Researcher: How does a small protein grip a surface where greasy side chains lie among charges and exposed backbone groups? That is the problem at this site on the energy transducer TonB from Flavobacterium, where any polar group buried by our minibinder must give up water.

The target sequence is: MKIHTFLYFVFFLQFNCIAQVKTNQEYVTEFPPVSAADEMYNMSEIEVLPEFEGGIKAFYKYIANNYRYPNVESLKGRVYVEFVIEKDGSLADMKIIRDVGFGTGEEAIRVLQNCPKWKPGFFKGMPVRVRYTLPINISF

The starting binder is: MKRFKFNYGKPEIEDGKFIVPLIAYEIDENGEILDVIPLIYEVEIKYNPKLTIQENFQRALKKGKKLEEKIIKEEKEKQ

In silico complex, binder last:
């Protein structure tokens, strides 16, 4: 009993020396250079989708009230804009993926730059940054 | 052989259908998105108004994942 306890303490002291080396390794701060706050999620990776305040209907009304059609006789197609919805619901890093010409992509960006904050996406109960693609139908 | 990274876009509800954009970005060997125009597909299911938007989206994702596999398979067959 006491001999086994003594050997256990000696082993524990040796293990502590190894643990100190590992602690020094952790102290060297080999953490990733990018914080968890910069982590980006795709729509398929999250649990709660980002949402325009008031939902889909409020979004269509916002677009109808704010999107300016170009001065051409007729136009039909879809504009696709990619952007990041931040943890606070603000929109950033907007990129036109597809437009239909006549400044339709640029107008989509202008409308989004002036739009209210969205409800952010959530993963594991926490708001996350989400890469989001928005279609806007153009038909006149 | 082309390699892809996929993402999804804002759901739309139209004529009893729940429609979700599927975006296929071409990537390099390091997983970085190439400067090429991505392919855009539409995943369509019957909209279930008794379910939430999130629940309908999860139903659409099942079909979307099968479409992702089909896109990858078709690209391999070109090689």
């Amino acid at each position: 009993m006491k001999i086994h306890t003594f050997l256990y303490f000696v082993f524990f002291l040796q293990f502590n020396c190894i643990a100190q080396v590992k602690t020094n390794q952790e102290y060297v701060t080999e953490f990733p250079p990018v914080s968890a706050a910069d982590e980006m999620y795709n729509m398929s990776e999250i649990e709660v989708l980002p949402e325009f305040e008031g939902g889909i209907k409020a979004f269509y009304k916002y677009i109808a009230n704010n999107y300016r059609y170009p001065n051409v006789e007729s136009l039909k197609g879809r504009v696709y804009v990619e952007f990041v919805i931040e943890k606070d619901g603000s929109l950033a890093d907007m990129k036109i993926i597809r437009d239909v010409g006549f400044g339709t992509g640029e107008e989509a960006i202008r409308v989004l730059q002036n739009c209210p904050k969205w409800k952010p996406g959530f993963f594991k109960g926490m708001p996350v940054r989400v890469r989001y693609t928005l279609p806007i139908n153009i038909s006149f | 052989m082309k390699r892809f990274k996929f993402n999804y876009g804002k759901p739309e509800i139209e004529d009893g259908k729940f429609i979700v954009p599927l975006i296929a970005y071409e990537i390099d060997e390091n997983g970085e998105i190439l400067d090429v125009i991505p392919l855009i597909y539409e995943v369509e299911i019957k909209y279930n108004p008794k379910l939430t938007i999130q629940e309908n989206f999860q139903r659409a994702l099942k079909k979307g994942k099968k479409l992702e596999e089909k896109i990858i398979k078709e690209e391999k067959e070109k090689q």

Modeller: All the structures and outcomes here are computed predictions, not laboratory measurements. The binder presents a sheet, loops and a helix to the target. Each variant carries mutations in the binder and is compared with the reference, the best design up to that point.

Researcher: Is the Asn7Glu variant a poorer binder than the starting design?

Modeller: Yes, it is predicted to be poorer. In the binder's first strand, Asn7 hydrogen-bonds to the backbone of target Met43 and Arg131. Glutamate trades those bonds for a salt bridge with Arg131, but lies near the target's negative Glu82. Binder Phe6 also loses its backbone bond to target Asn42. The salt bridge apparently cannot repay these costs.

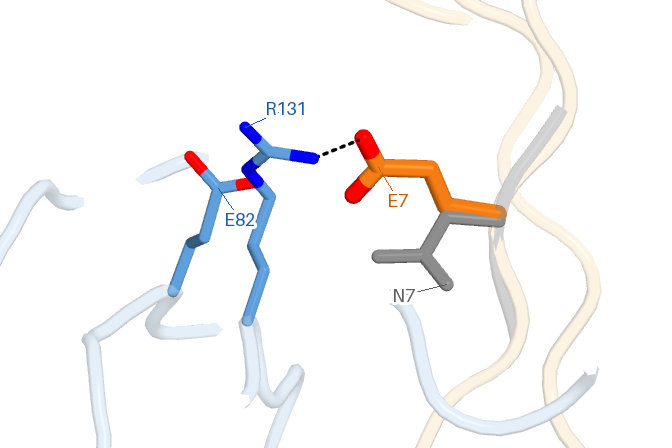
Asn7Glu near target Glu82 and Arg131, with the old binder laid onto the new pose, the old side chain gray, the new one orange and target residues blue. Only one of the repeated predictions is pictured each time, with dashes for its possible hydrogen bonds; only those that persist from model to model count as bonds in the text.

Researcher: What would you expect from Phe57Trp?

Modeller: Expect roughly unchanged binding, so the reference stays. Either ring at this position in the binder's helix rests against target Met43 and Leu49. Binder Tyr8 gains contact with Met43, without evident benefit.

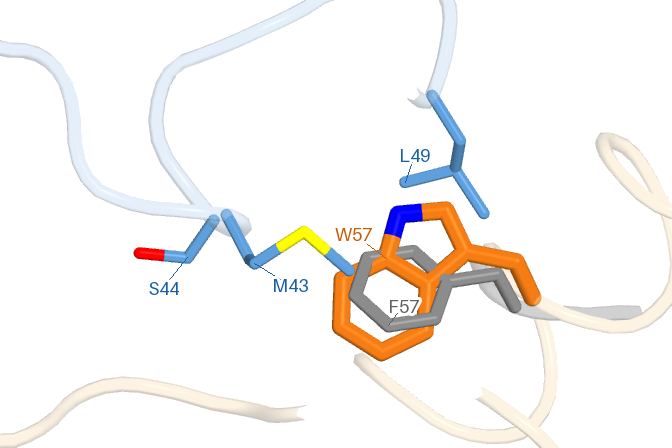
Phe57Trp beside target Met43, Ser44 and Leu49.

Researcher: Which better describes Lys10Ser, a stronger binder than the reference or a weaker one?

Modeller: A stronger one, as modelled, and it becomes the reference. This loop lysine lies against target Phe59, Tyr132 and Leu134. Serine gives up Phe59, keeps the backbone bond to target Thr133, and adds hydrogen bonds to target Tyr60 and Tyr132. A small hydroxyl probably suits these aromatic surroundings better than a long, charged chain.

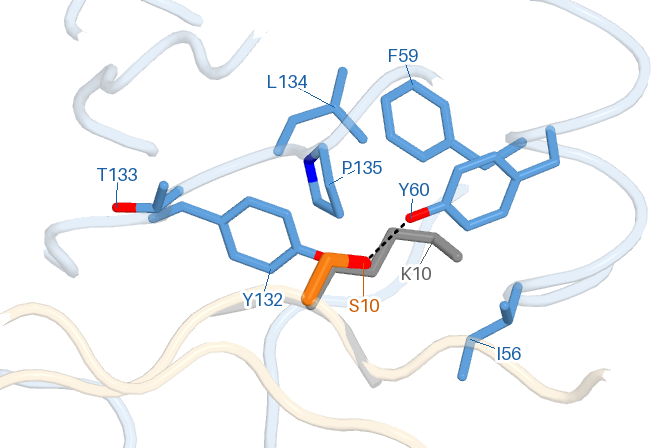
Lys10Ser among target Phe59, Tyr60, Tyr132, Thr133 and Leu134.

Researcher: What is your verdict on Gly9Ala: a help, a hindrance or neither?

Modeller: Neither, by prediction, so glycine stays. The added methyl gives this loop firmer contact with target Thr133, but binder Phe6 and Asn7 lose their hydrogen bonds to the target. Gains and losses may cancel.

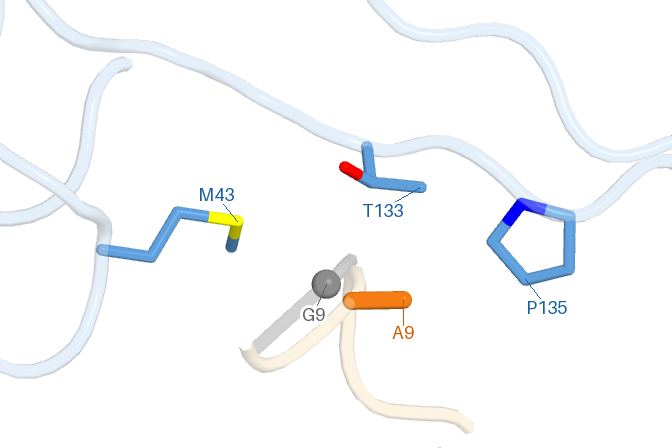
Gly9Ala near target Met43, Thr133 and Pro135.

Researcher: True or false: Asn7Leu+Tyr8Thr+Gln54Trp would outperform the reference.

Modeller: False, it is predicted to do far worse. In the reference, binder Asn7 and the helix residue Gln54 hydrogen-bond to target backbone, while Tyr8 leans on target Ser44. The variant cannot be placed reliably, so its contacts are unknown and no single mutation can be blamed.

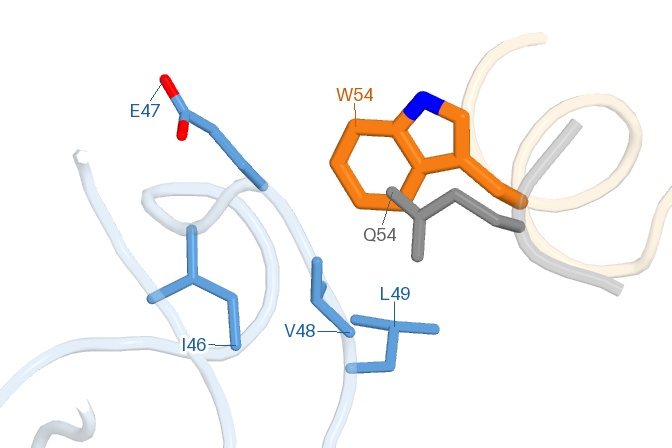
Gln54Trp with target Ile46, Glu47, Val48 and Leu49.

Researcher: With Ser10 in place, does Phe57Trp make a poorer binder?

Modeller: No, the prediction is an equivalent one, and phenylalanine stays. Tryptophan again meets target Met43 and Leu49. This hydrophobic patch seems to accept the larger ring without rewarding it.

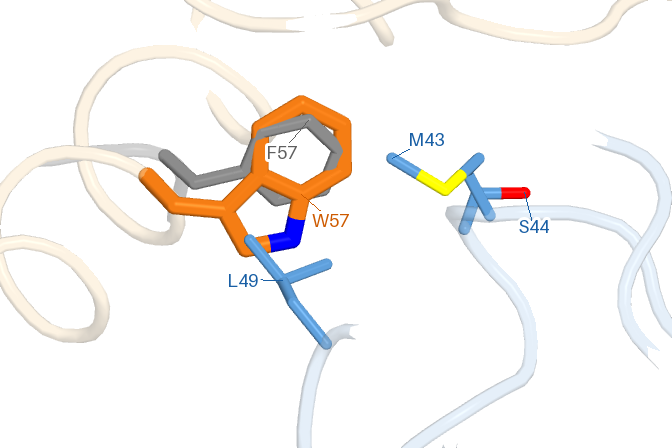
Phe57Trp next to target Met43, Ser44 and Leu49.

Researcher: What should I expect from Ser10Pro+Pro11Ile+Val36Thr?

Modeller: Expect much weaker binding, with no dependable bound structure. In the reference, binder Pro11 touches target Ile56, while Val36, in another loop, has no lasting contact. Proline at position 10 lacks both serine's hydroxyl and a backbone NH, which could undo the bonds to target Tyr60, Tyr132 and Thr133, though its effect is not isolated.

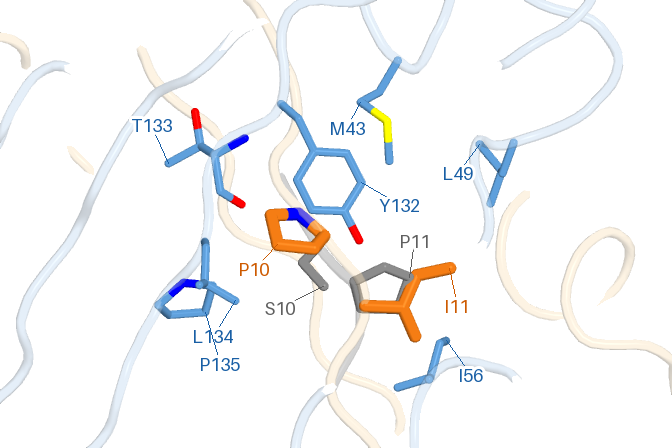
Ser10Pro+Pro11Ile laid onto the earlier design's pose, near target Ile56, Tyr132 and Thr133.

Researcher: Is Leu61Phe a stronger binder or a weaker one?

Modeller: A far weaker one, as computed. Both side chains reach from the helix to target Ser44, and binder Ile53 loses contact with target Ile56. The bulkier ring might shift the helix, but the contacts hardly explain so large a drop.

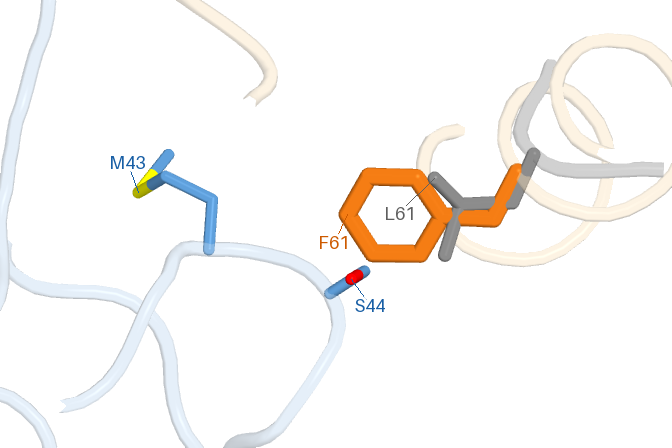
Leu61Phe beside target Met43 and Ser44.

Researcher: Is Lys65Arg a help, a hindrance or neither?

Modeller: A predicted help, and it joins Ser10 in the reference. This helix lysine has no persistent target contact, and arginine only grazes target Ser44. The charge is unchanged, and the contacts leave the gain unexplained.

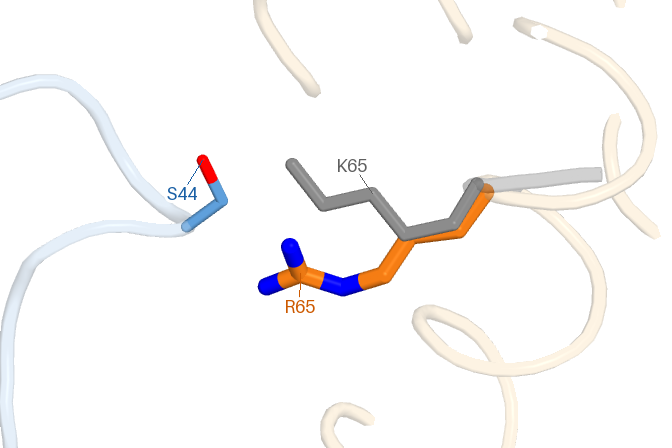
Lys65Arg near target Ser44.

Researcher: True or false: Phe6Met+Asn7Asp+Gln54Arg would beat the reference.

Modeller: False, it is expected to underperform. Binder Met6 lacks the backbone bond to target Asn42. Asp7 forms a salt bridge with target Arg131 but loses the bond to target Met43. Arg54 merely brushes target Glu47 and Leu49, whose backbone glutamine bonds to. Lost hydrogen bonds are a plausible cause, though the mutations cannot be separated.

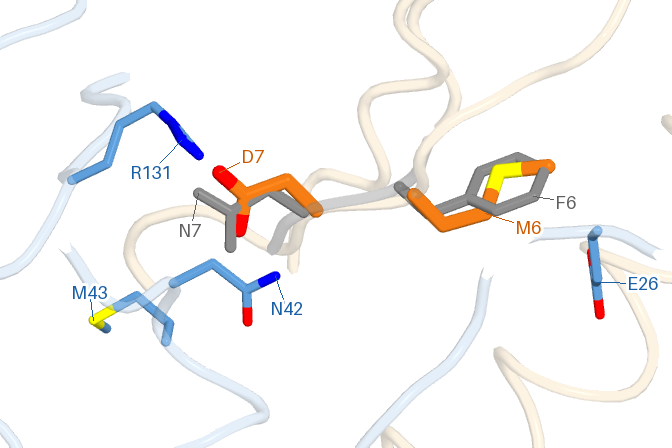
Phe6Met+Asn7Asp near target Asn42, Met43 and Arg131, with the old binder laid onto the new pose.

Researcher: Is Lys70Gln a poorer binder than the reference?

Modeller: Yes, poorer in the prediction. Neither residue at this helix position holds a target contact. Binder Glu12 stops resting against target Tyr60 and Pro135, but how that follows from the mutation is unclear.

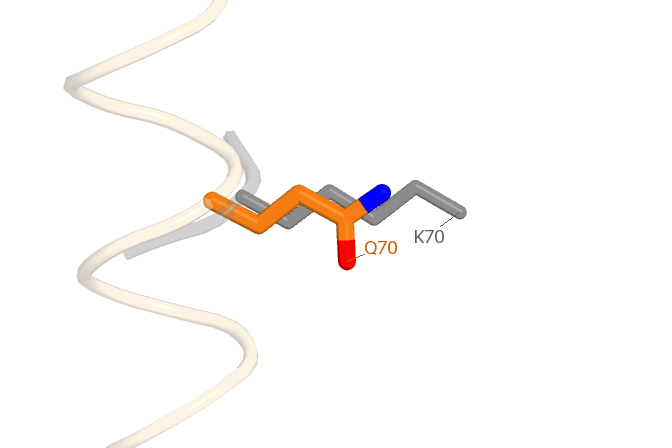
Lys70Gln, with no target residue close enough to draw.

Researcher: What would you expect of Pro21Ser+Ile37Pro+Lys76Asn?

Modeller: Expect stronger binding, probably, and all three enter the reference. Pro21, in the binder's third strand, sits against target Tyr80 and Pro135, which serine only skims. Loop position 37 and helix position 76 have no steady contact before or after. An effect on the binder's own shape is possible, but the contacts identify neither a cause nor a responsible mutation.

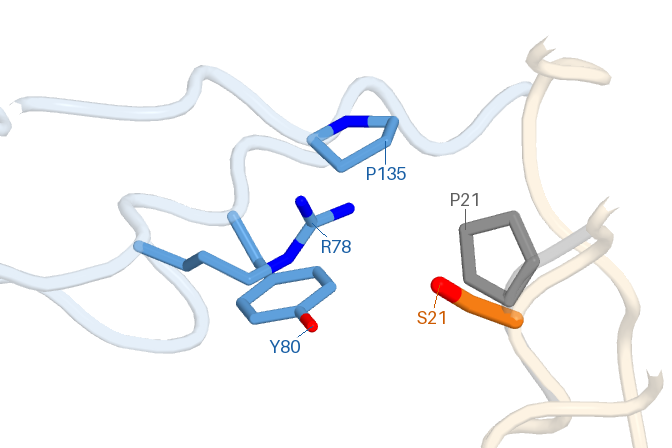
Pro21Ser beside target Arg78, Tyr80 and Pro135.

Researcher: Does the reversal Ser10Lys give a stronger binder or a weaker one?

Modeller: A weaker one, by prediction. Lysine regains target Phe59 and Leu134 but forfeits the hydrogen bonds to target Tyr60 and Tyr132. The backbone bond to Thr133 survives either way, which supports the idea that serine's side chain supplies the advantage.

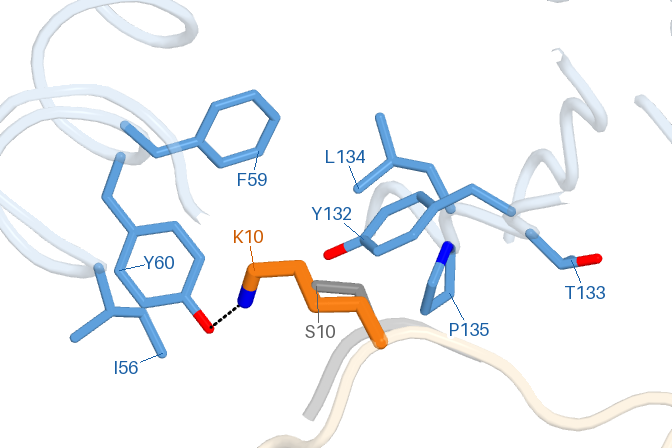
Ser10Lys among target Phe59, Tyr60, Tyr132, Thr133 and Leu134.

Researcher: Your verdict on Tyr8Lys: help, hindrance or neither?

Modeller: A large hindrance, as modelled. Tyr8, in the binder's first strand, lies against target Ser44, whereas lysine makes only glancing contact with target Met43, Ser44 and Thr133. A flexible, charged chain probably cannot replace the ring's broad face.

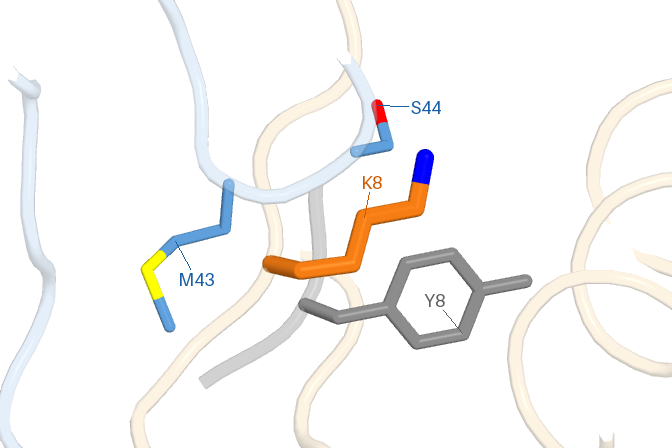
Tyr8Lys near target Met43 and Ser44.

Researcher: True or false: Glu12Ala would outperform the reference.

Modeller: False, its predicted binding is far worse. From the binder's second strand, Glu12 forms a salt bridge with target Arg78 and rests against target Tyr60 and Pro135. Alanine keeps only a faint touch on Tyr60, suggesting that charge, reach or both matter here.

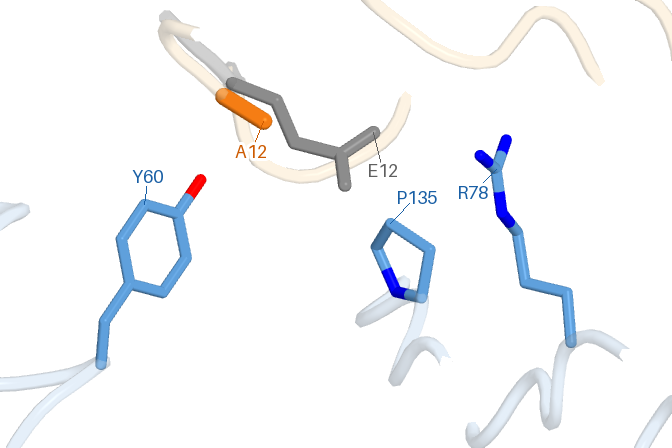
Glu12Ala with target Tyr60, Arg78 and Pro135.

Researcher: Does Ile23Thr make a poorer binder?

Modeller: Yes, it is computed to be poorer. Ile23, in the binder's third strand, fits against target Thr133, which the smaller, more polar threonine scarcely reaches. Binder Asn7 gains a hydrogen bond to Thr133, apparently too little to offset the lost packing.

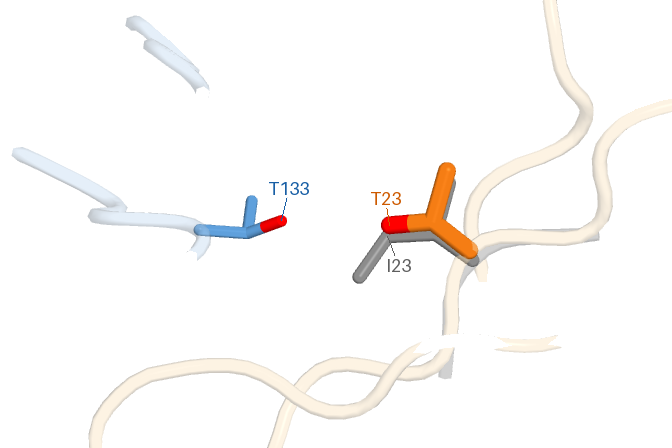
Ile23Thr beside target Thr133.

Researcher: What do you expect from Asn7Thr+Glu12Pro+Asp35Ser?

Modeller: Expect much weaker binding. Binder Thr7 still touches target Asn42 but loses the bonds to target backbone. Pro12 gives up the salt bridge to target Arg78, and binder Ser10 loses its bond to target Tyr60. Loop position 35 has no steady contact either way. This agrees with the single mutations at 7 and 12, without showing each one's share.

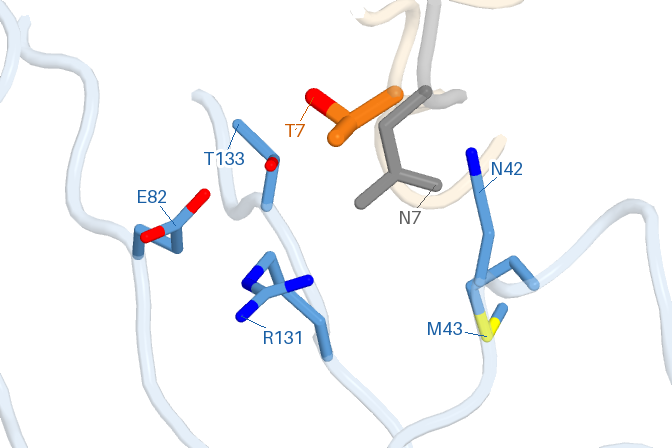
Asn7Thr near target Asn42, Met43 and Arg131.

Researcher: Which describes Asn7Ile, stronger or weaker?

Modeller: Weaker, in the prediction. Isoleucine's side chain cannot hydrogen-bond to the backbone of target Met43 or Arg131, and binder Phe6 loses its bond to target Asn42. Since both a charged and a greasy replacement fall short, the neutral amide is probably what counts.

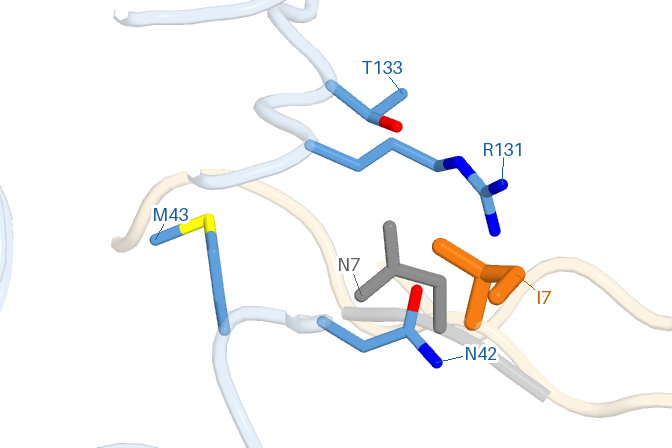
Asn7Ile near target Asn42, Met43, Arg131 and Thr133.

Researcher: Which design comes out best overall?

Modeller: The one carrying Lys10Ser+Pro21Ser+Ile37Pro+Lys65Arg+Lys76Asn. It is predicted to bind far better than the start, with a confidently modelled interface.

Its sequence is: MKRFKFNYGSPEIEDGKFIVSLIAYEIDENGEILDVPPLIYEVEIKYNPKLTIQENFQRALKKGRKLEEKIIKEENEKQ

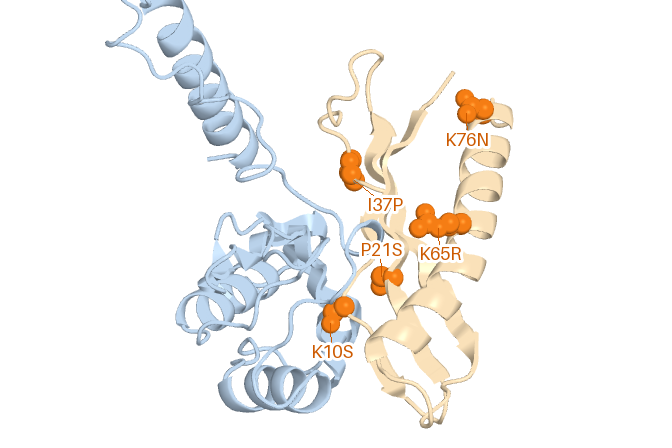
The final complex, with the target pale blue, the binder pale orange and side chains that differ from the start as orange spheres.

Researcher: So what does this target want from a binder?

Modeller: The predictions favor well-placed polar groups supported by packing. On the binder, that means an amide at 7 for the backbone of target Met43 and Arg131, a small hydroxyl at 10 for target Tyr60 and Tyr132, and glutamate at 12 for target Arg78. For packing, they favor binder Tyr8 and Leu61 against target Ser44, Ile23 against target Thr133, and either phenylalanine or tryptophan at 57 over target Met43 and Leu49.

Binder Gln54 bonds to target backbone, but is never mutated alone. Binder Tyr25, Pro38, Ile40 and Glu42 also meet the target's strands and remain untested. Arg65 and the combination of Ser21, Pro37 and Asn76 are favored for reasons the contacts do not reveal.

The predictions argue against an acidic or greasy residue at binder position 7, lysine at 8 or 10, alanine at 12, threonine at 23, phenylalanine at 61 and glutamine at 70. At position 7 in particular, they favor keeping the hydrogen bonds to target backbone over trading them for a salt bridge.